Researcher: The target is a barstar (barnase inhibitor) domain-containing protein from Bacillota. Its site combines a helical face with neighbouring strands, and the binder is a nanobody.

Target: MNVKFSFDRVAVDRRGFTLEDVYRTIKNLFAAHGFPCISDDGVLAFEDKGHGDDFAVMWDIILSLLRSDWFLDCAASCVWEDENGVEDVLSQARETRRSVRQ

Starting nanobody: QVQLVESGGGLVQAGGSLRLSCAASGFTFSRNINAWFRRAPGKEREFVAAILISGRSTFYTDSVKGRFTISRDHAKNTVSLQMNSLRPEDTAVYYCATISLLDAQTYWGQGTRVTVSA

Backbone model:
Amino acid sequence: MNVKFSFDRVAVDRRGFTLEDVYRTIKNLFAAHGFPCISDDGVLAFEDKGHGDDFAVMWDIILSLLRSDWFLDCAASCVWEDENGVEDVLSQARETRRSVRQ
Amino acid sequence: QVQLVESGGGLVQAGGSLRLSCAASGFTFSRNINAWFRRAPGKEREFVAAILISGRSTFYTDSVKGRFTISRDHAKNTVSLQMNSLRPEDTAVYYCATISLLDAQTYWGQGTRVTVSA
Repeated sequence: MNVKFSFDRVAVDRRGFTLEDVYRTIKNLFAAHGFPCISDDGVLAFEDKGHGDDFAVMWDIILSLLRSDWFLDCAASCVWEDENGVEDVLSQARETRRSVRQ
Repeated sequence: QVQLVESGGGLVQAGGSLRLSCAASGFTFSRNINAWFRRAPGKEREFVAAILISGRSTFYTDSVKGRFTISRDHAKNTVSLQMNSLRPEDTAVYYCATISLLDAQTYWGQGTRVTVSA
């Protein structure tokens, strides 16, 4: 299992950040739990380590980002991938919240 | 208020089967990730199985692959864990969990006890 992020450079700039700042922040969150970045060439990616609690830990990090205004403003995509398919986490979170609030 | 209630636990002989169920109130499972975790006596809680938002992707910890099946019934708003070929090491309290994208939180059930005797 892996999770991949991409960012809207215009939104990042508008918040007064650099893309490097955003990447460093996300990398530090995952690294604090032992998940090194496996790709940052246009898409920022992290993979599970095959440990029994990796699923729960990775989702706790993702949920913390989904609670963060800076992340919601700057993210272009957040995608969960595995051998069976792809889940568009960011689009589902935005759609779910929009539907309830209307 | 979100509430998750597990049922279906009990005592079973090794090689037997049980079906756990998780019923939800205060939300629907259709836009969440649903998971089962377990905690054996004196051990930390561990991941067992998950079914993702689309329902096409399922995950299992290695020790249960081929024996356990997670499923979701949208009409009944329930998540189930079919446990076959049970072993004494499957003895644990089993917890239903839901990862809500709306609330950006994980909600946990109270647990149901499964005891597998030799």

Modeller: Every structure and outcome here is computed, and none is measured. Numbering runs sequentially along each chain, without an antibody scheme. Initially, the binder's CDR3 lies against target helix residues including L63, R67 and R97, while CDR2 reaches strand residues W80, D82 and E87. CDR1 and the framework help cover target F55, A56 and W59.

Researcher: Call the best design so far the incumbent, with each candidate built on it and compared against it. Is A104G favourable for binding?

Modeller: No, it is predicted to be strongly unfavourable. In CDR3, A104 nestles against target L63, L66 and R67. Glycine removes its methyl group and may loosen the loop, but no reliable pose emerges to confirm that.

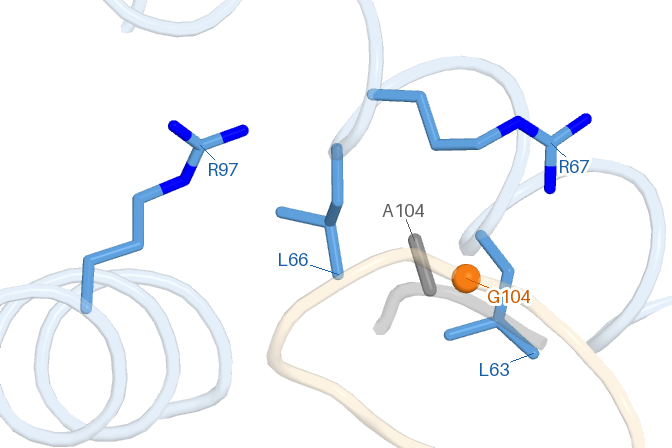
A104G near target L63, L66 and R67, with the old side chain gray, the new one orange and target residues blue. In every panel, a dashed line is a polar contact in that particular model; the discussion ignores those that don't recur across predictions.

Researcher: Suppose L101F were present. Would this be a poorer binder?

Modeller: Yes, poorer in the prediction. This CDR3 leucine rests on target Q92 and A93. A rigid ring may fit less well, though the candidate's pose is too uncertain to tell.

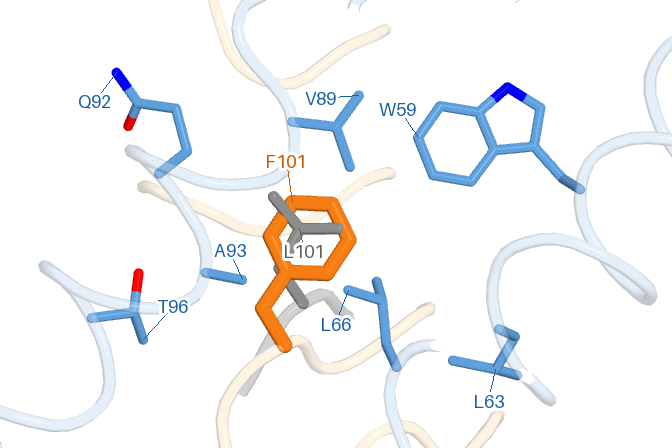
L101F among target W59, Q92 and A93.

Researcher: Would A50F+A104Y hurt the binder's grip?

Modeller: Yes, it is expected to weaken binding. A50 in CDR2 touches target F55, and A104 sits against a target helix. Either ring could crowd its neighbours, but there is no dependable pose, and neither mutation can be singled out.

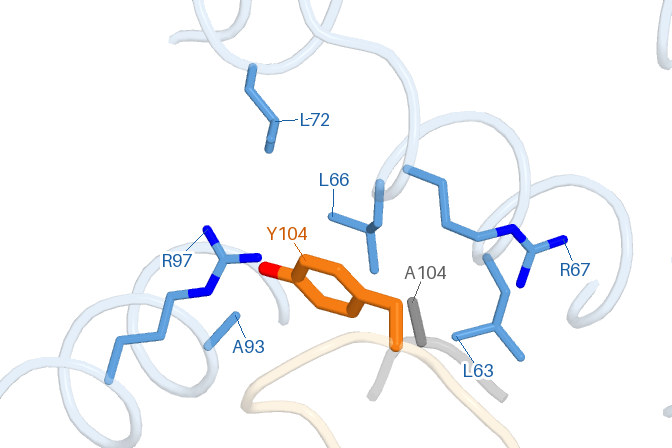
A104Y beside target L63, L66 and R67.

Researcher: Is A104G+Q105Y a favourable change?

Modeller: Yes, it is predicted to be favourable and becomes the incumbent. G104 loses alanine's packing but keeps the backbone hydrogen bond to target R67. Next in CDR3, Y105 lies against R67, which glutamine only grazes, and framework F37 gains target F55. Since A104G alone fares badly, tyrosine appears to compensate in this setting.

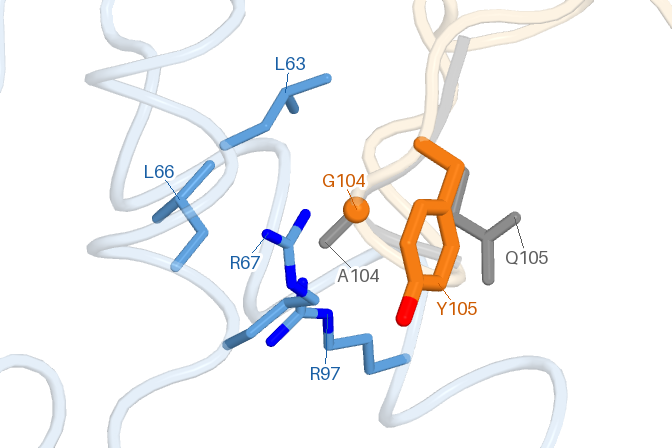
A104G+Q105Y near target L63, L66 and R67.

Researcher: With I99L, would the nanobody bind more poorly?

Modeller: No, it is modelled to bind better, and I99L is carried forward. This CDR3 residue keeps target W59 and L63 but leaves F55, while binder L52 gains target F55 and W80. Binder R31, F37 and E46 lose contacts. Leucine branches farther from the backbone, which may suit this hydrophobic patch.

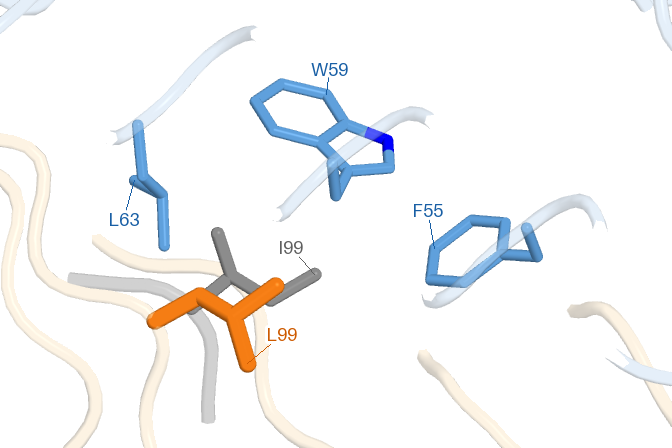
I99L beside target F55, W59 and L63.

Researcher: Would F59I+G104V weaken its hold?

Modeller: Yes, predicted binding falls sharply. In CDR2, I59 keeps target M1 and D82 but loses F55. V104 adds packing against target L63, L66 and R67, yet binder L101 and L102 lose their backbone hydrogen bonds to target R97. Valine may displace the loop, although either mutation could contribute.

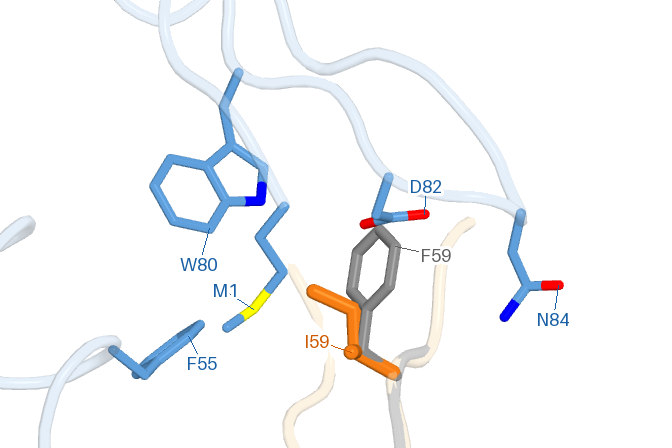
F59I near target M1, F55 and D82, with the old binder laid onto the new pose.

Researcher: Does I33P+L102A favour binding?

Modeller: Yes, the prediction favours it, and both mutations join the incumbent. In CDR1, P33 keeps target W59 and gives up F55. In CDR3, A102 sheds leucine's packing against target T96, R97 and V100 but retains the backbone bond to R97. Binder L52 also gains target W59. The long side chain at 102 seems dispensable, though the credit cannot be divided.

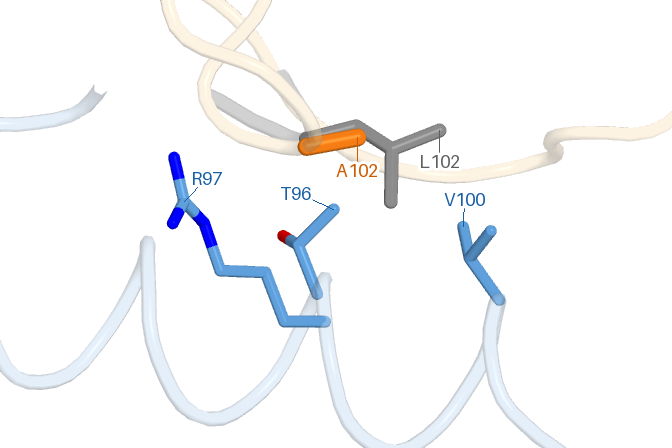
L102A beside target T96, R97 and V100.

Researcher: Suppose L52M were added. Would binding suffer?

Modeller: No, it is expected to improve, so L52M is kept. Methionine touches the same target residues as leucine: F55, W59, W80 and E87. Its flexible chain may settle more easily among the rings. Binder S57 also gains a hydrogen bond to target N84, and binder L101 reaches target W59.

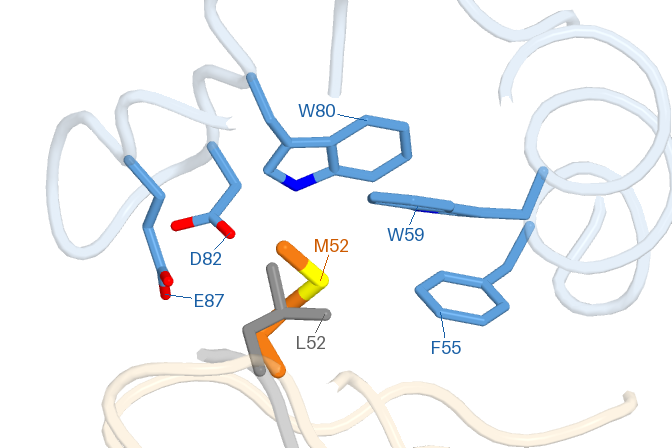
L52M among target F55, W59, W80 and E87.

Researcher: Would P33E+Y105G hurt the grip?

Modeller: Yes, computed binding weakens. E33 still meets target W59 but brings a charge to that aromatic surface, while G105 hardly reaches target R67. Binder I53 and S54 also lose backbone bonds to target E87. Either mutation might be responsible.

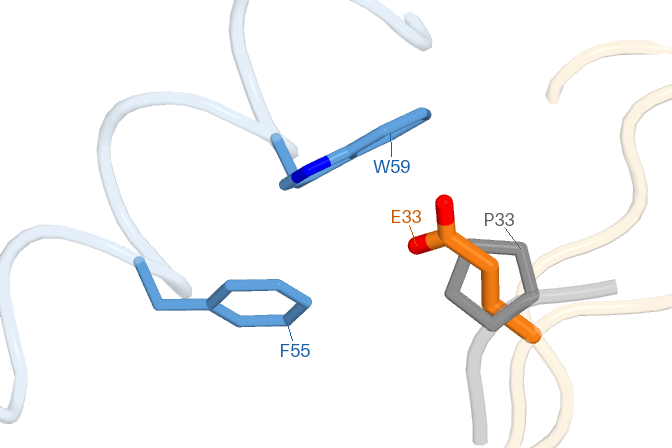
P33E beside target F55 and W59.

Researcher: Is R31K+S57Y favourable?

Modeller: No, it is predicted to be very unfavourable. Position 31 in CDR1 only brushes the target either way. In CDR2, tyrosine replaces serine's hydrogen bonds to target D82 and N84 with broader packing, and binder I53 loses its backbone bond to target E87. Those polar losses are a plausible cause.

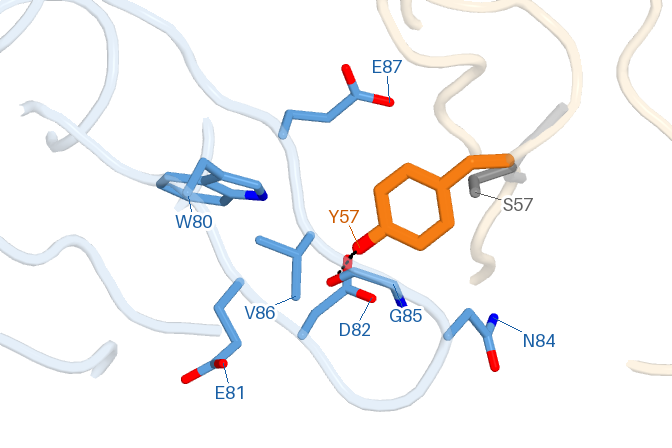
S57Y near target D82, N84 and E87, with the old binder laid onto the new pose.

Researcher: If G104Y were present, would this be a poorer binder?

Modeller: Yes, far poorer in the model. Tyrosine adds contact with target L66 and R67, but binder L101 and A102 lose their backbone bonds to target R97. The valine-containing candidate loses those too, suggesting that bulk here pushes CDR3 out of place.

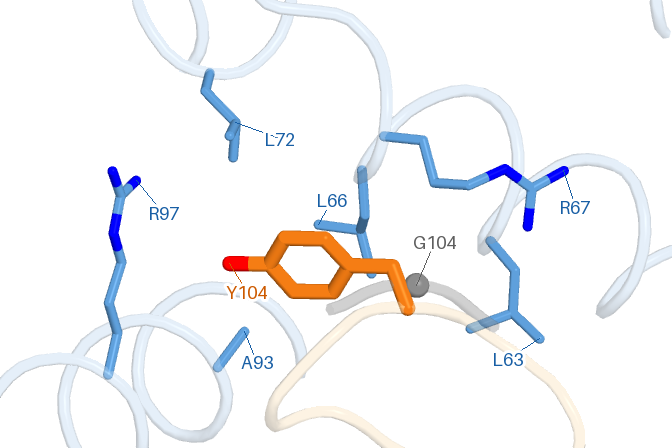
G104Y near target L66, R67 and R97.

Researcher: Would Y105T loosen the grip?

Modeller: No, predicted binding holds steady, and the incumbent stays. Threonine only skims target L63 and R67. Tyrosine's packing against R67 therefore seems unnecessary in this background, despite its earlier benefit, and the contacts do not explain the difference.

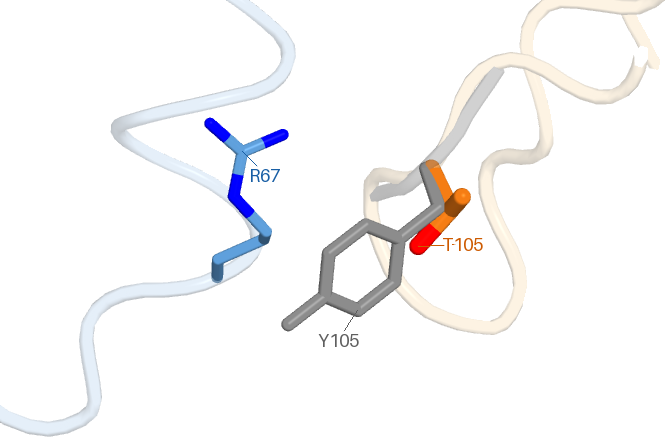
Y105T beside target R67.

Researcher: Is M52Y+R56S a favourable change?

Modeller: It is computed to be neutral and is not kept. Y52 leaves target F55 and W59 but hydrogen bonds to W80 and D82. Nearby in CDR2, S56 loses arginine's backbone bond to target N84. Binder A35 and F37 pick up target F55, so gains and losses may cancel.

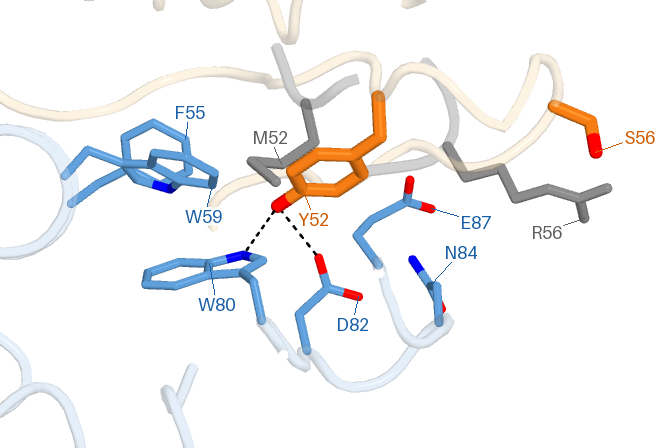
M52Y+R56S near target F55, W80, D82 and N84.

Researcher: Suppose it carried R31K+S57K. Would it bind more poorly?

Modeller: Yes, much more poorly by prediction. K31 remains peripheral. K57 forms a salt bridge with target E87 but forfeits serine's bonds to D82 and N84. Binder F47 loses target D53 and A56, and binder M52 loses target F55, suggesting that the longer side chain shifts the nanobody.

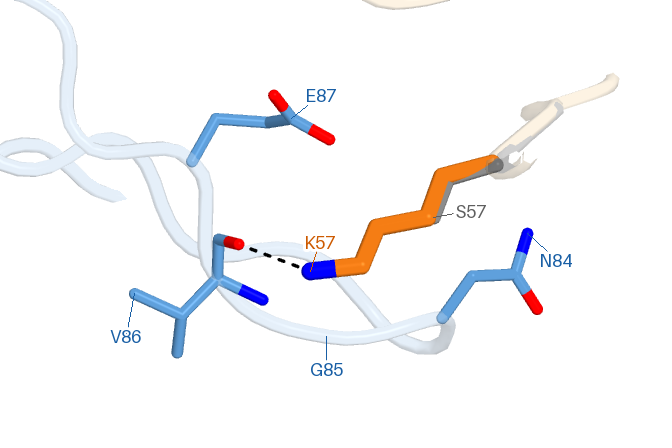
S57K near target N84, V86 and E87, with the old binder laid onto the new pose.

Researcher: Would R31L+S57R hurt its hold?

Modeller: Yes, modelled binding weakens greatly. L31 scarcely meets target T96. R57 makes salt bridges with target D82 and E87, but the N84 bond disappears, and binder F47 and M52 suffer the same losses as with lysine. Charge pairing apparently cannot replace serine's fit, although each of these position 57 candidates also changes 31.

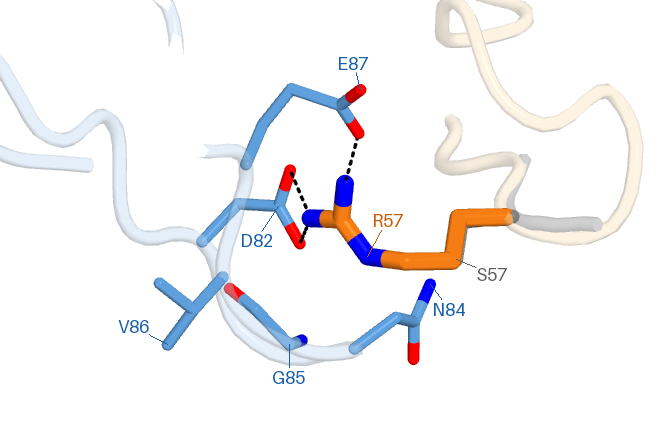
S57R near target D82, N84 and E87, with the old binder laid onto the new pose.

Researcher: Is L99I+Y105R favourable for binding?

Modeller: No, the prediction is strongly unfavourable. I99 regains target F55 but undoes a beneficial mutation. R105 still lies against target R67, now bringing positive charges together. Poorer shape and repulsion may both contribute.

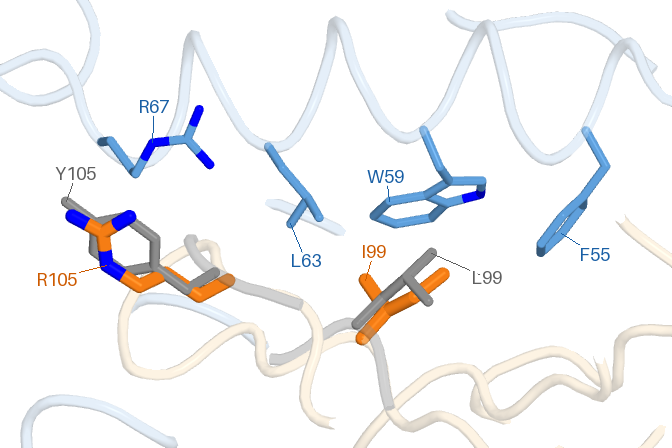
L99I+Y105R near target F55, W59, L63 and R67.

Researcher: With L99I+G104A, would it be a poorer binder?

Modeller: Yes, it is expected to be far poorer. I99 again touches target F55, and A104 recovers packing against target L63, L66 and R67. However, binder F47 loses target D53 and A56, and binder R56 loses its bond to target N84. Extra local contact may come at the expense of the overall fit.

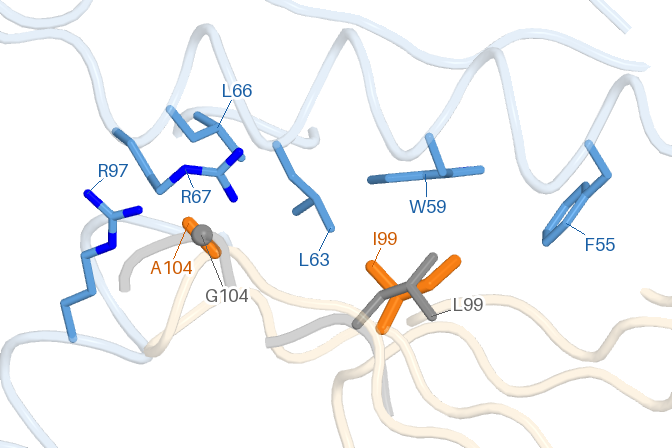
L99I+G104A near target F55, L63, L66 and R67.

Researcher: Would R31W hurt the grip?

Modeller: No, binding is predicted to stay about level, and the incumbent stands. Arginine grazes target Q92, E95 and T96, and tryptophan is similarly marginal beside Q92, T96 and S99. This tolerance points to position 57 as the likelier problem in the earlier pairs.

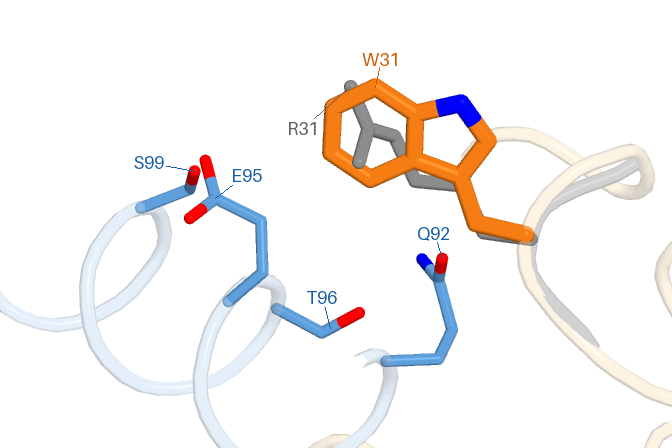
R31W near target Q92, T96 and S99.

Researcher: Which design is best overall?

Modeller: The one carrying I33P+L52M+I99L+L102A+A104G+Q105Y. It is predicted to bind far better than the start, with a confidently modelled interface.

Its sequence: QVQLVESGGGLVQAGGSLRLSCAASGFTFSRNPNAWFRRAPGKEREFVAAIMISGRSTFYTDSVKGRFTISRDHAKNTVSLQMNSLRPEDTAVYYCATLSLADGYTYWGQGTRVTVSA

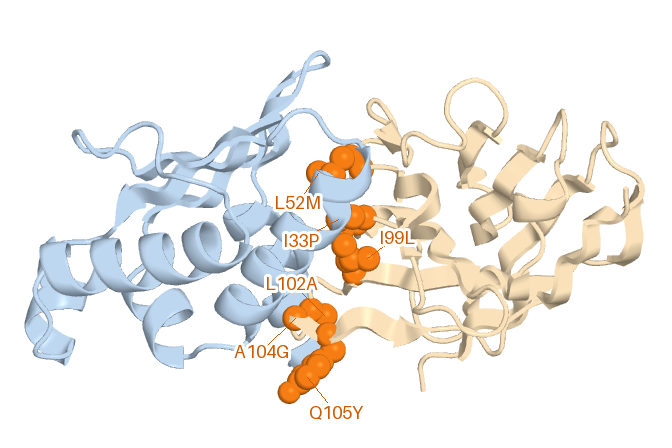
The whole final complex, with the target pale blue, the binder pale orange and side chains that differ from the start as orange spheres.

Researcher: What does this target want from a binder?

Modeller: The predictions favour well-fitted hydrophobic side chains over target F55, W59, L63 and W80. Binder M52 and L99 each improve the design individually, while P33, F47, A50 and F59 complete the cover. At binder position 101, leucine is preferred to phenylalanine.

Around that patch, they favour hydrogen bonds from backbones and small side chains. Binder I53 and S54 hold target E87, and S57 holds target D82 and N84. The backbones of binder L101 and A102 meet target R97, and that of G104 meets target R67. Glycine at 104 depends on its setting: it fares badly in the starting design, but well with tyrosine at 105, where threonine later serves about equally. Binder position 31 appears tolerant.

The predictions argue against bulk at 104 and, from paired mutations only, against large residues at 57, a negative charge at 33 and a positive charge at 105. Added packing or salt bridges seem a poor trade when they displace the hydrogen bonds of CDR2 and CDR3.